Target, arsenate reductase (glutaredoxin) from Gammaproteobacteria: MCLINIYHNPKCSKSRKTLEILRKKKKKPKVIHYLIETPKDFELIRIANMLNKKVSEIVRVKDISIERERLLLSMDNYSISRWLSDNPKYIERPIVINHKKNKAVICRPPEKVLEVL

Starting design, a 93-residue minibinder: QPYSKSLLNYLFDFADAIKTPGAQRAFDRLMEAAARESGEDDGEDRRQRDELQRQFAQLRSPAQREALLPKLARFVRDVMRRSRERRRAAQQQ

The target's site is mostly helical. Leu71, Leu72, Met75, Ile80 and Trp83 offer a hydrophobic surface, accompanied by Tyr78, Asn87 and the charged Glu67, Arg68, Asp76, Arg82 and Asp86. The binder meets it mainly through helices 1 and 4. All structures and outcomes here come from computation, not measurement.

## Phe12→Leu

What impact does Phe12→Leu have on the binder's predicted binding strength?

It is essentially unaffected. On helix 1, leucine touches the same target residues as phenylalanine: Arg68, Leu71, Leu72 and Trp83. An aromatic ring seems unnecessary here. The starting design stays.

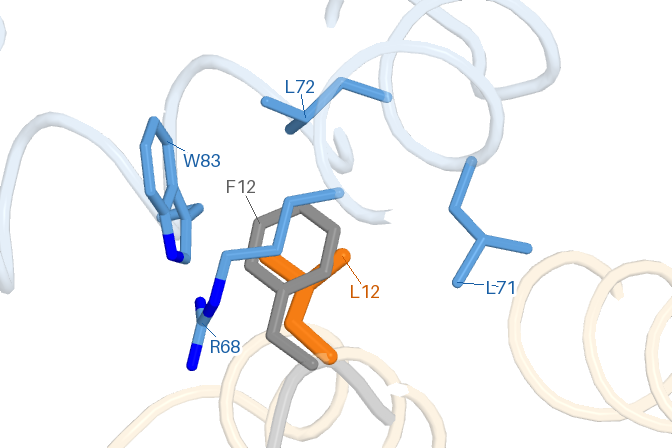
Phe12→Leu, with the old side chain gray, the new one orange, and target Arg68, Leu71, Leu72 and Trp83 blue. In every panel, a dashed line is a polar contact in that particular model; the text counts only contacts that most of the models share.

## Asn9→Ser and Ala15→Leu

How do Asn9→Ser and Ala15→Leu affect the thermodynamic favorability of binding?

It is predicted to go up. On helix 1, Ser9 keeps hydrogen bonds to target Asp86 and Asn87 but drops the one to Trp83. Where Ala15 only grazes target Glu67 and Leu71, Leu15 rests against Glu67 and Arg68. Covering their side-chain carbons may help, though neither substitution is tested alone. Both carry forward in the best design so far.

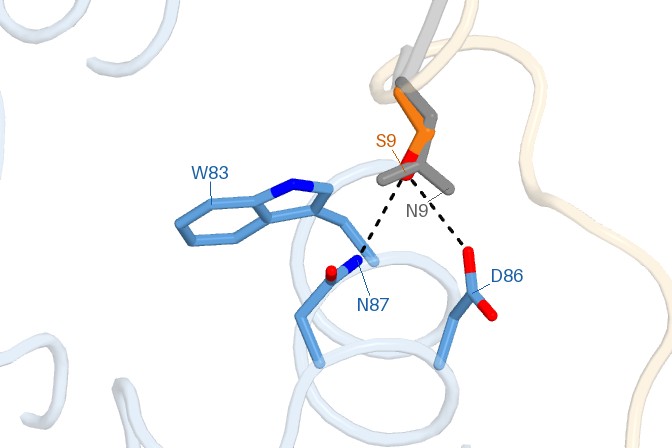
Asn9→Ser beside target Trp83, Asp86 and Asn87.

## Leu11→Met and Arg84→Glu

Do Leu11→Met and Arg84→Glu make a better or a worse binder?

A far worse one, by prediction, so neither is kept. Position 11 on helix 1 still touches target Leu71, and position 84 on helix 4 still touches target Tyr78. Elsewhere, binder Leu15 loses target Glu67 and Arg68, and binder Arg77 loses its hydrogen bond to target Ser74. Either the new shape at 11 or the charge reversal at 84 could be responsible.

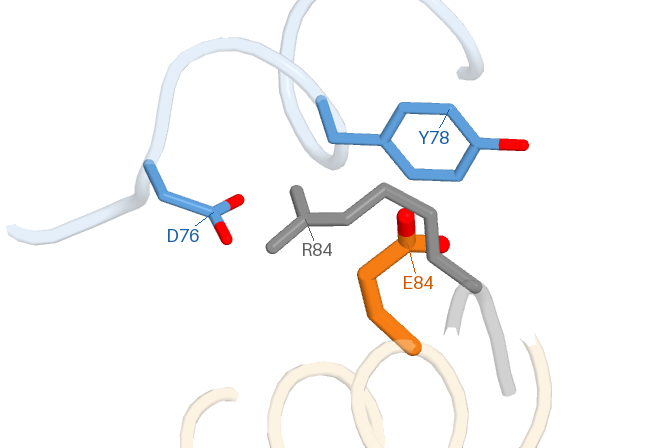
Arg84→Glu beside target Asp76 and Tyr78.

## Leu11→Tyr

What does Leu11→Tyr do to binding strength?

Predicted strength falls sharply. Tyrosine still meets target Leu71, but the binder's Leu15, Arg77 and Met80 lose target Glu67, Ser74 and Arg82, respectively. Other contacts form, yet the larger, more polar ring may disturb how the helices sit. Leu11 stays.

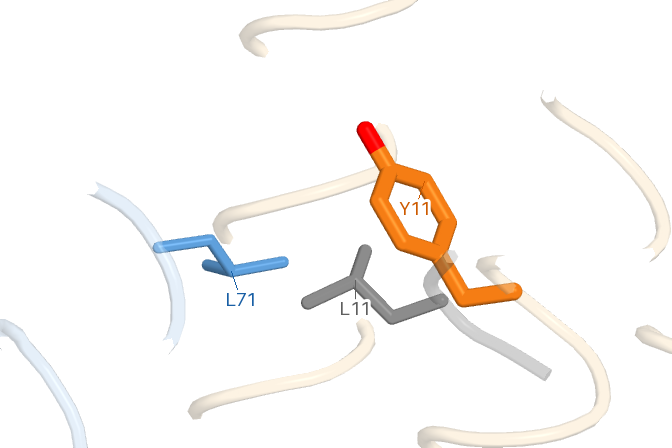
Leu11→Tyr beside target Leu71.

## Leu69→Ala

How does the favorability of binding respond to Leu69→Ala?

It goes down in the model. Leu69, on helix 4, only brushes target Leu71 in the best design so far, and alanine makes no lasting contact. Binder Leu15 also loses target Glu67, so Leu69 may support the interface indirectly. It is retained.

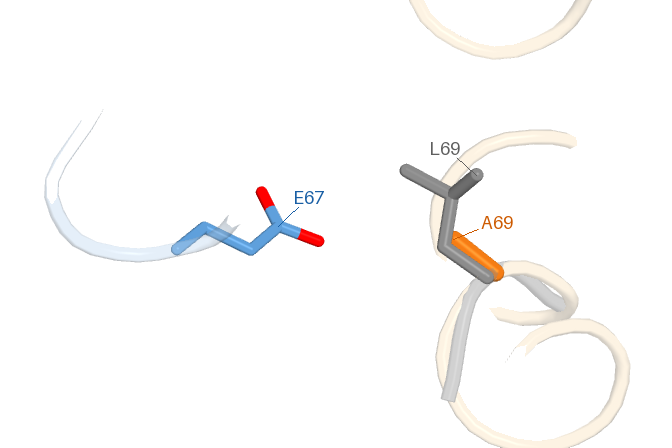
Leu69→Ala with target Glu67, the old binder overlaid on the new pose.

## Arg77→Met

Is the binder better or worse with Arg77→Met?

It is predicted to be better. On helix 4, arginine touches target Met75 and hydrogen-bonds to the backbone of Ser74. Methionine gives up that bond and lies against target Met75 and Asp76. A nonpolar chain may cover this loop without the cost of partly burying a charge. Met77 carries forward.

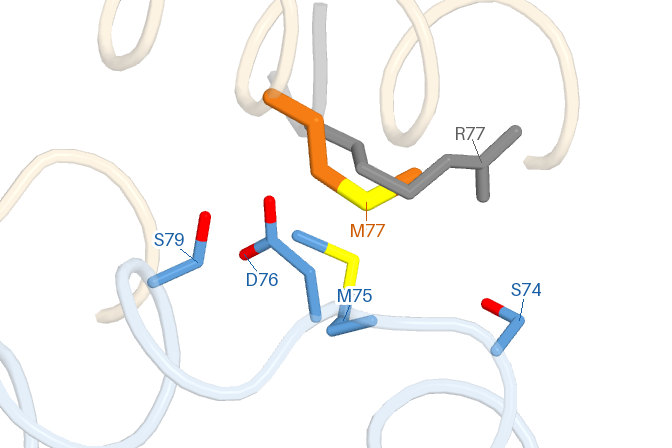
Arg77→Met beside target Ser74, Met75, Asp76 and Ser79.

## Met80→Glu

What is the impact of Met80→Glu on binding strength?

Computed strength increases. Glutamate, on helix 4, preserves methionine's packing against target Arg82 and adds a salt bridge to it. Pairing opposite charges plausibly explains the gain, and binder Ser6 also picks up target Trp83. Glu80 joins the best design so far.

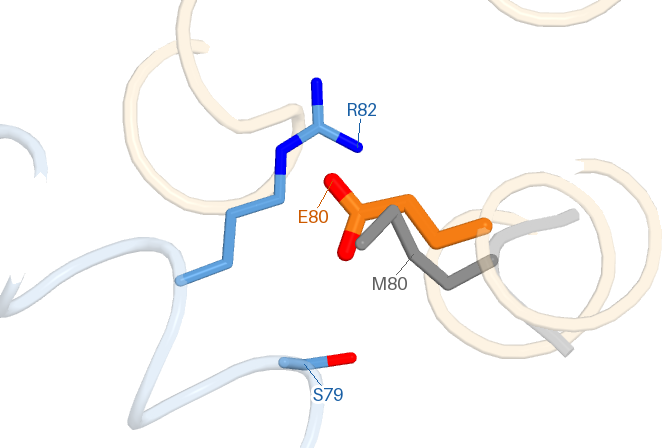
Met80→Glu beside target Ser79 and Arg82.

## Leu8→Gly

How is the favorability of binding affected by Leu8→Gly?

It is expected to drop. Leu8, on helix 1, nestles against target Met75, Ile80 and Trp83, whereas glycine scarcely reaches Met75 and Trp83. Removing the side chain probably uncovers hydrophobic surface and may loosen the helix. Leu8 stays.

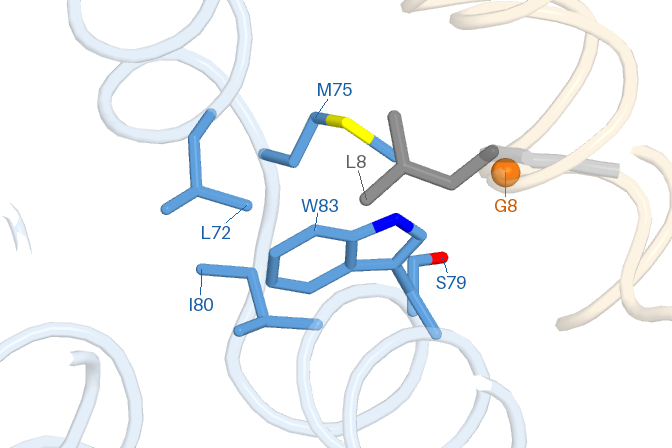
Leu8→Gly beside target Leu72, Met75, Ser79, Ile80 and Trp83.

## Phe12→Met and Arg84→Phe

Do Phe12→Met and Arg84→Phe improve or weaken the binder?

Neither; predicted binding stays comparable. Met12 keeps target Arg68, Leu72 and Trp83 but loses Leu71. Phe84 keeps target Tyr78 and adds Asp41, Phe42 and Ile45. The substitutions may offset each other, or both may matter little. Neither is adopted.

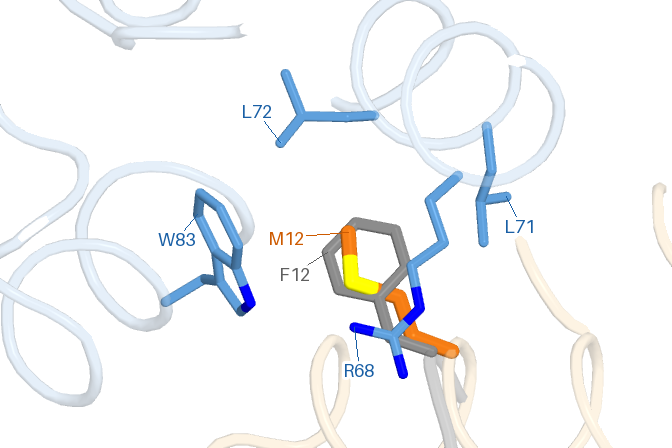
Phe12→Met beside target Arg68, Leu71, Leu72 and Trp83.

## Lys5→Tyr

What effect does Lys5→Tyr have on binding strength?

Little is predicted. In the loop before helix 1, either residue only skims target Arg82 and Asp86, so the ring apparently finds little to cover. Lys5 stays.

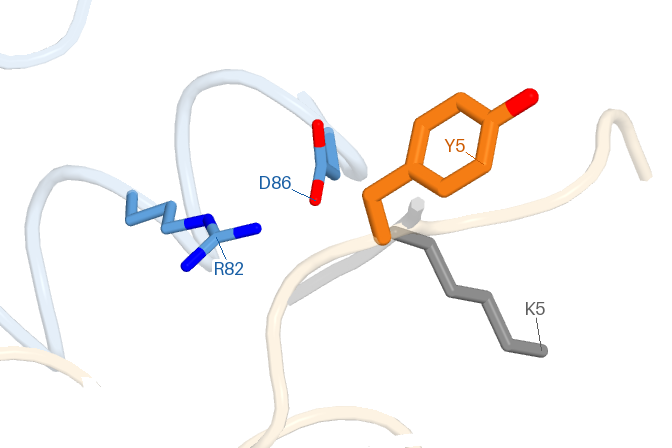
Lys5→Tyr beside target Arg82 and Asp86.

## Phe12→Leu in a new background

How does Phe12→Leu affect the favorability of binding in the best design so far?

The prediction is about the same. Leucine holds target Arg68, Leu71 and Trp83 but releases Leu72. Binder Leu8 now reaches that residue, perhaps compensating. Phe12 stays.

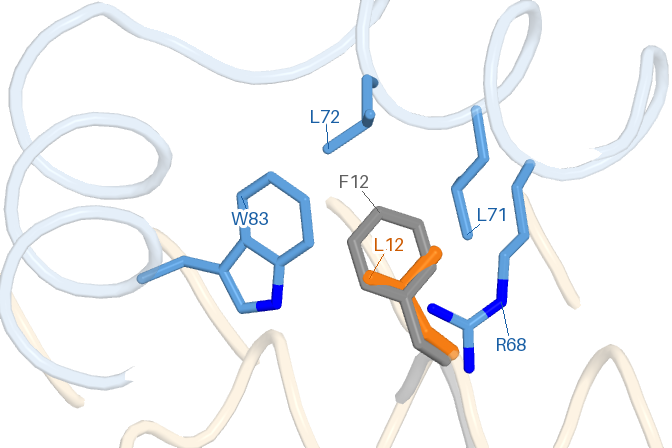
Phe12→Leu beside target Arg68, Leu71, Leu72 and Trp83.

## Lys5→Asn

Does Lys5→Asn give a better or a worse binder?

Neither, according to the model. Glancing contacts with target Arg82 and Asp86 become backbone hydrogen bonds, and binder Ser4 also bonds to target Asp86. Such bonds may simply replace ones to water. The substitution is not kept.

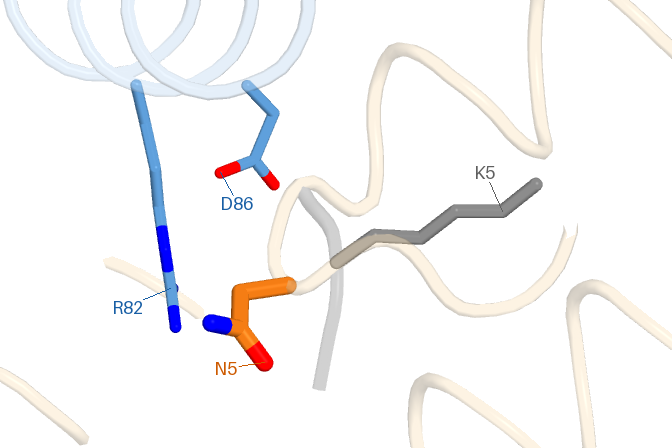
Lys5→Asn beside target Arg82 and Asp86.

## Leu11→Trp and Phe12→Leu

What do Leu11→Trp and Phe12→Leu do to binding strength?

Predicted strength decreases greatly. The original pair covers target Arg68, Leu71, Leu72 and Trp83, but the variant cannot be placed reliably, so its contacts are unknown. Since Phe12→Leu alone is tolerated, the likely cause is tryptophan's bulk at 11, echoing tyrosine there. Both are discarded.

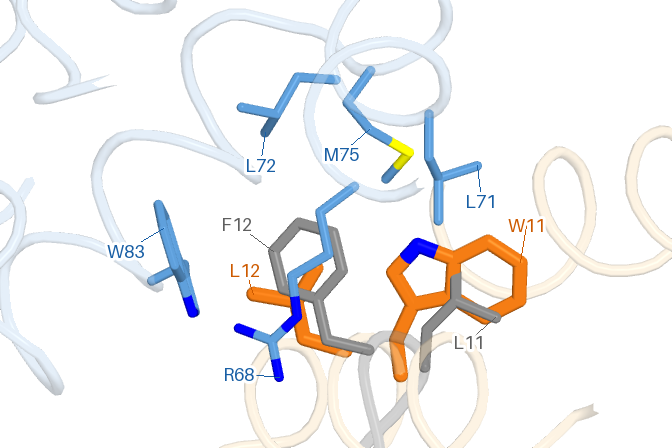
Leu11→Trp and Phe12→Leu overlaid on the earlier pose, with target Arg68, Leu71, Leu72, Met75 and Trp83.

## Lys5→Arg

How does Lys5→Arg change the favorability of binding?

It is computed to be about the same. Arginine keeps the positive charge and, like lysine, hardly engages target Arg82 and Asp86. Position 5 appears permissive, and lysine remains.

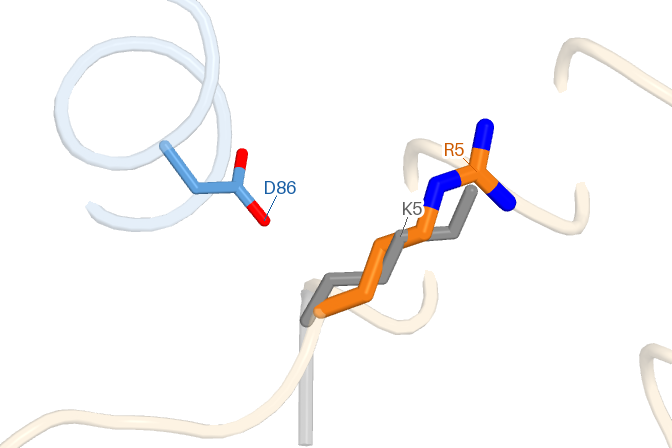
Lys5→Arg beside target Asp86.

## Leu15→Phe and Glu80→Tyr

Is the binder better or worse with Leu15→Phe and Glu80→Tyr?

Far worse, in the prediction. Leu15 lies against target Glu67, Arg68 and Leu71, while phenylalanine merely grazes Arg68. Tyr80 trades the packing and salt bridge with target Arg82 for contact with Ser79, and the binder shifts on the site. Poor fit at 15, the lost charge pair or both may be responsible. Neither substitution is kept.

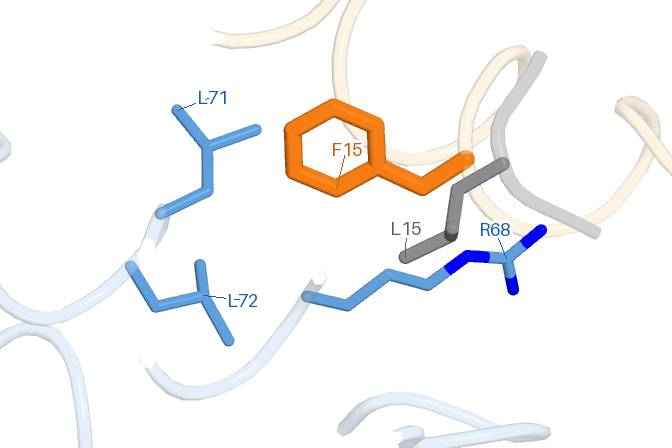
Leu15→Phe with target Arg68, Leu71 and Leu72, the old binder overlaid on the new pose.

## Leu8→Met

What impact does Leu8→Met have on binding strength?

Modelled strength is essentially unchanged. Methionine retains target Met75, Ile80 and Trp83 and adds Leu72 and Ser79. Set beside the glycine variant, this suggests that filling the space matters more than extending the reach. Leu8 stays.

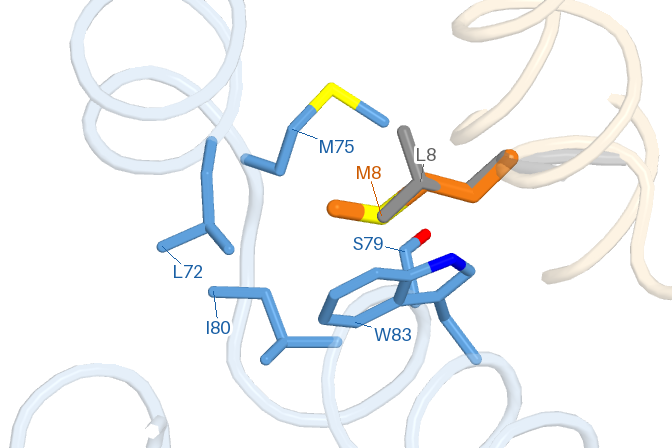
Leu8→Met beside target Leu72, Met75, Ser79, Ile80 and Trp83.

## Phe12→Leu and Pro21→Ser

How is the favorability of binding affected by Phe12→Leu with Pro21→Ser?

It is predicted to hold steady. Position 12 again gives up target Leu72, which binder Leu8 picks up. Position 21, on helix 2, has no persistent target contact as proline or serine. Neither substitution carries forward.

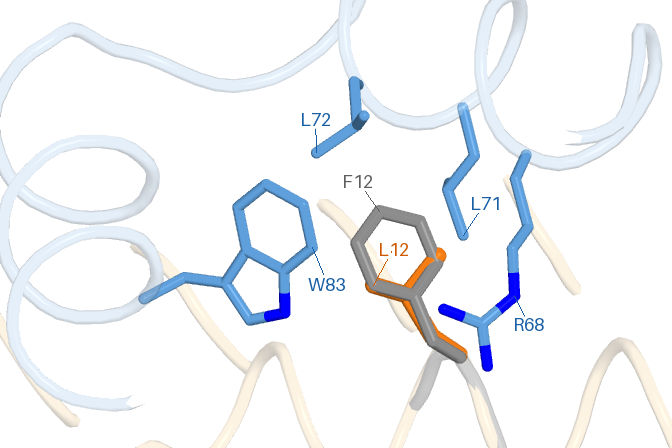
Phe12→Leu beside target Arg68, Leu71, Leu72 and Trp83.

## Ser6→Thr and Ser9→Gly

Do Ser6→Thr and Ser9→Gly make the binder better or worse?

Neither; expected binding is comparable. In the loop, Thr6 keeps target Arg82, loses Trp83 and touches Asp86 without the former backbone hydrogen bond. Gly9 loses serine's bond to target Asn87 and only brushes Trp83. These hydrogen bonds may contribute little overall. Both serines remain.

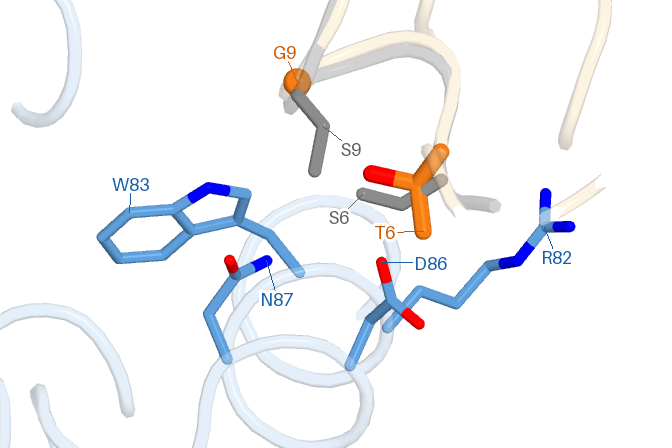
Ser6→Thr and Ser9→Gly beside target Arg82, Trp83, Asp86 and Asn87.

## Ser6→Tyr

What does Ser6→Tyr do to binding strength?

It is predicted to fall steeply. Tyrosine touches target Arg82 and Asp86 but loses the Trp83 contact and the backbone bond to Asp86, while binder Ser9 loses its bond to target Asn87. The threonine variant tolerates similar losses, so contacts alone do not explain the drop. The ring may be too large here. Ser6 stays.

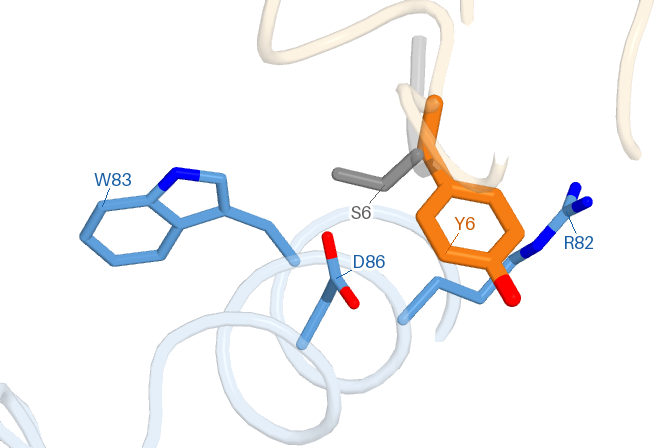
Ser6→Tyr beside target Arg82, Trp83 and Asp86.

## What this target wants

The best design overall carries Asn9→Ser, Ala15→Leu, Arg77→Met and Met80→Glu. Its interface is modelled with confidence, and it is predicted to bind far better than the starting design.

Final design: QPYSKSLLSYLFDFLDAIKTPGAQRAFDRLMEAAARESGEDDGEDRRQRDELQRQFAQLRSPAQREALLPKLARFVMDVERRSRERRRAAQQQ

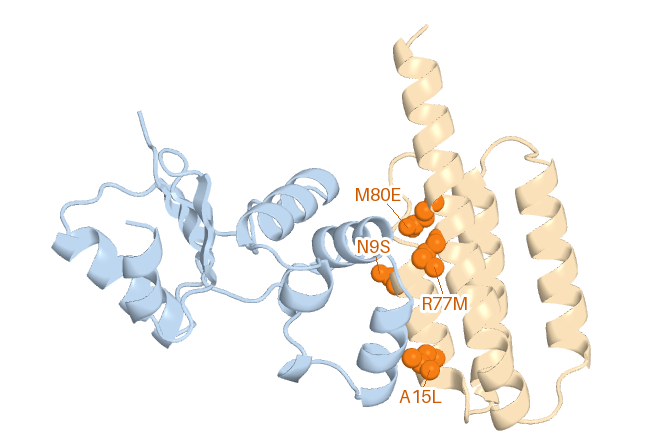
The final complex, with the target pale blue, the binder pale orange and side chains that differ from the start as orange spheres.

The predictions favor a hydrophobic face on helix 1, formed by binder positions 8, 11, 12 and 15, over the target surface around Leu71, Met75 and Trp83. Position 8 takes leucine or methionine, and 12 takes phenylalanine, leucine or probably methionine. Leucine fares best at 11 and 15, although 15 is only ever changed alongside another position.

Around that face, they favor methionine at binder position 77 against target Met75 and Asp76, glutamate at 80 opposite target Arg82, a supporting leucine at 69 and a small residue at 6. Binder Asp16 and Glu37 retain salt bridges to target Arg68 and Arg82, respectively, but their importance is untested. Position 5 tolerates varied side chains.

The predictions disfavor large aromatic residues at binder positions 6 and 11, trimming Leu8 or Leu69, and the pairs Met11 with Glu84 and Phe15 with Tyr80. Added contacts alone do not reliably improve predicted binding; side chains whose size and charge suit their spot appear to matter more.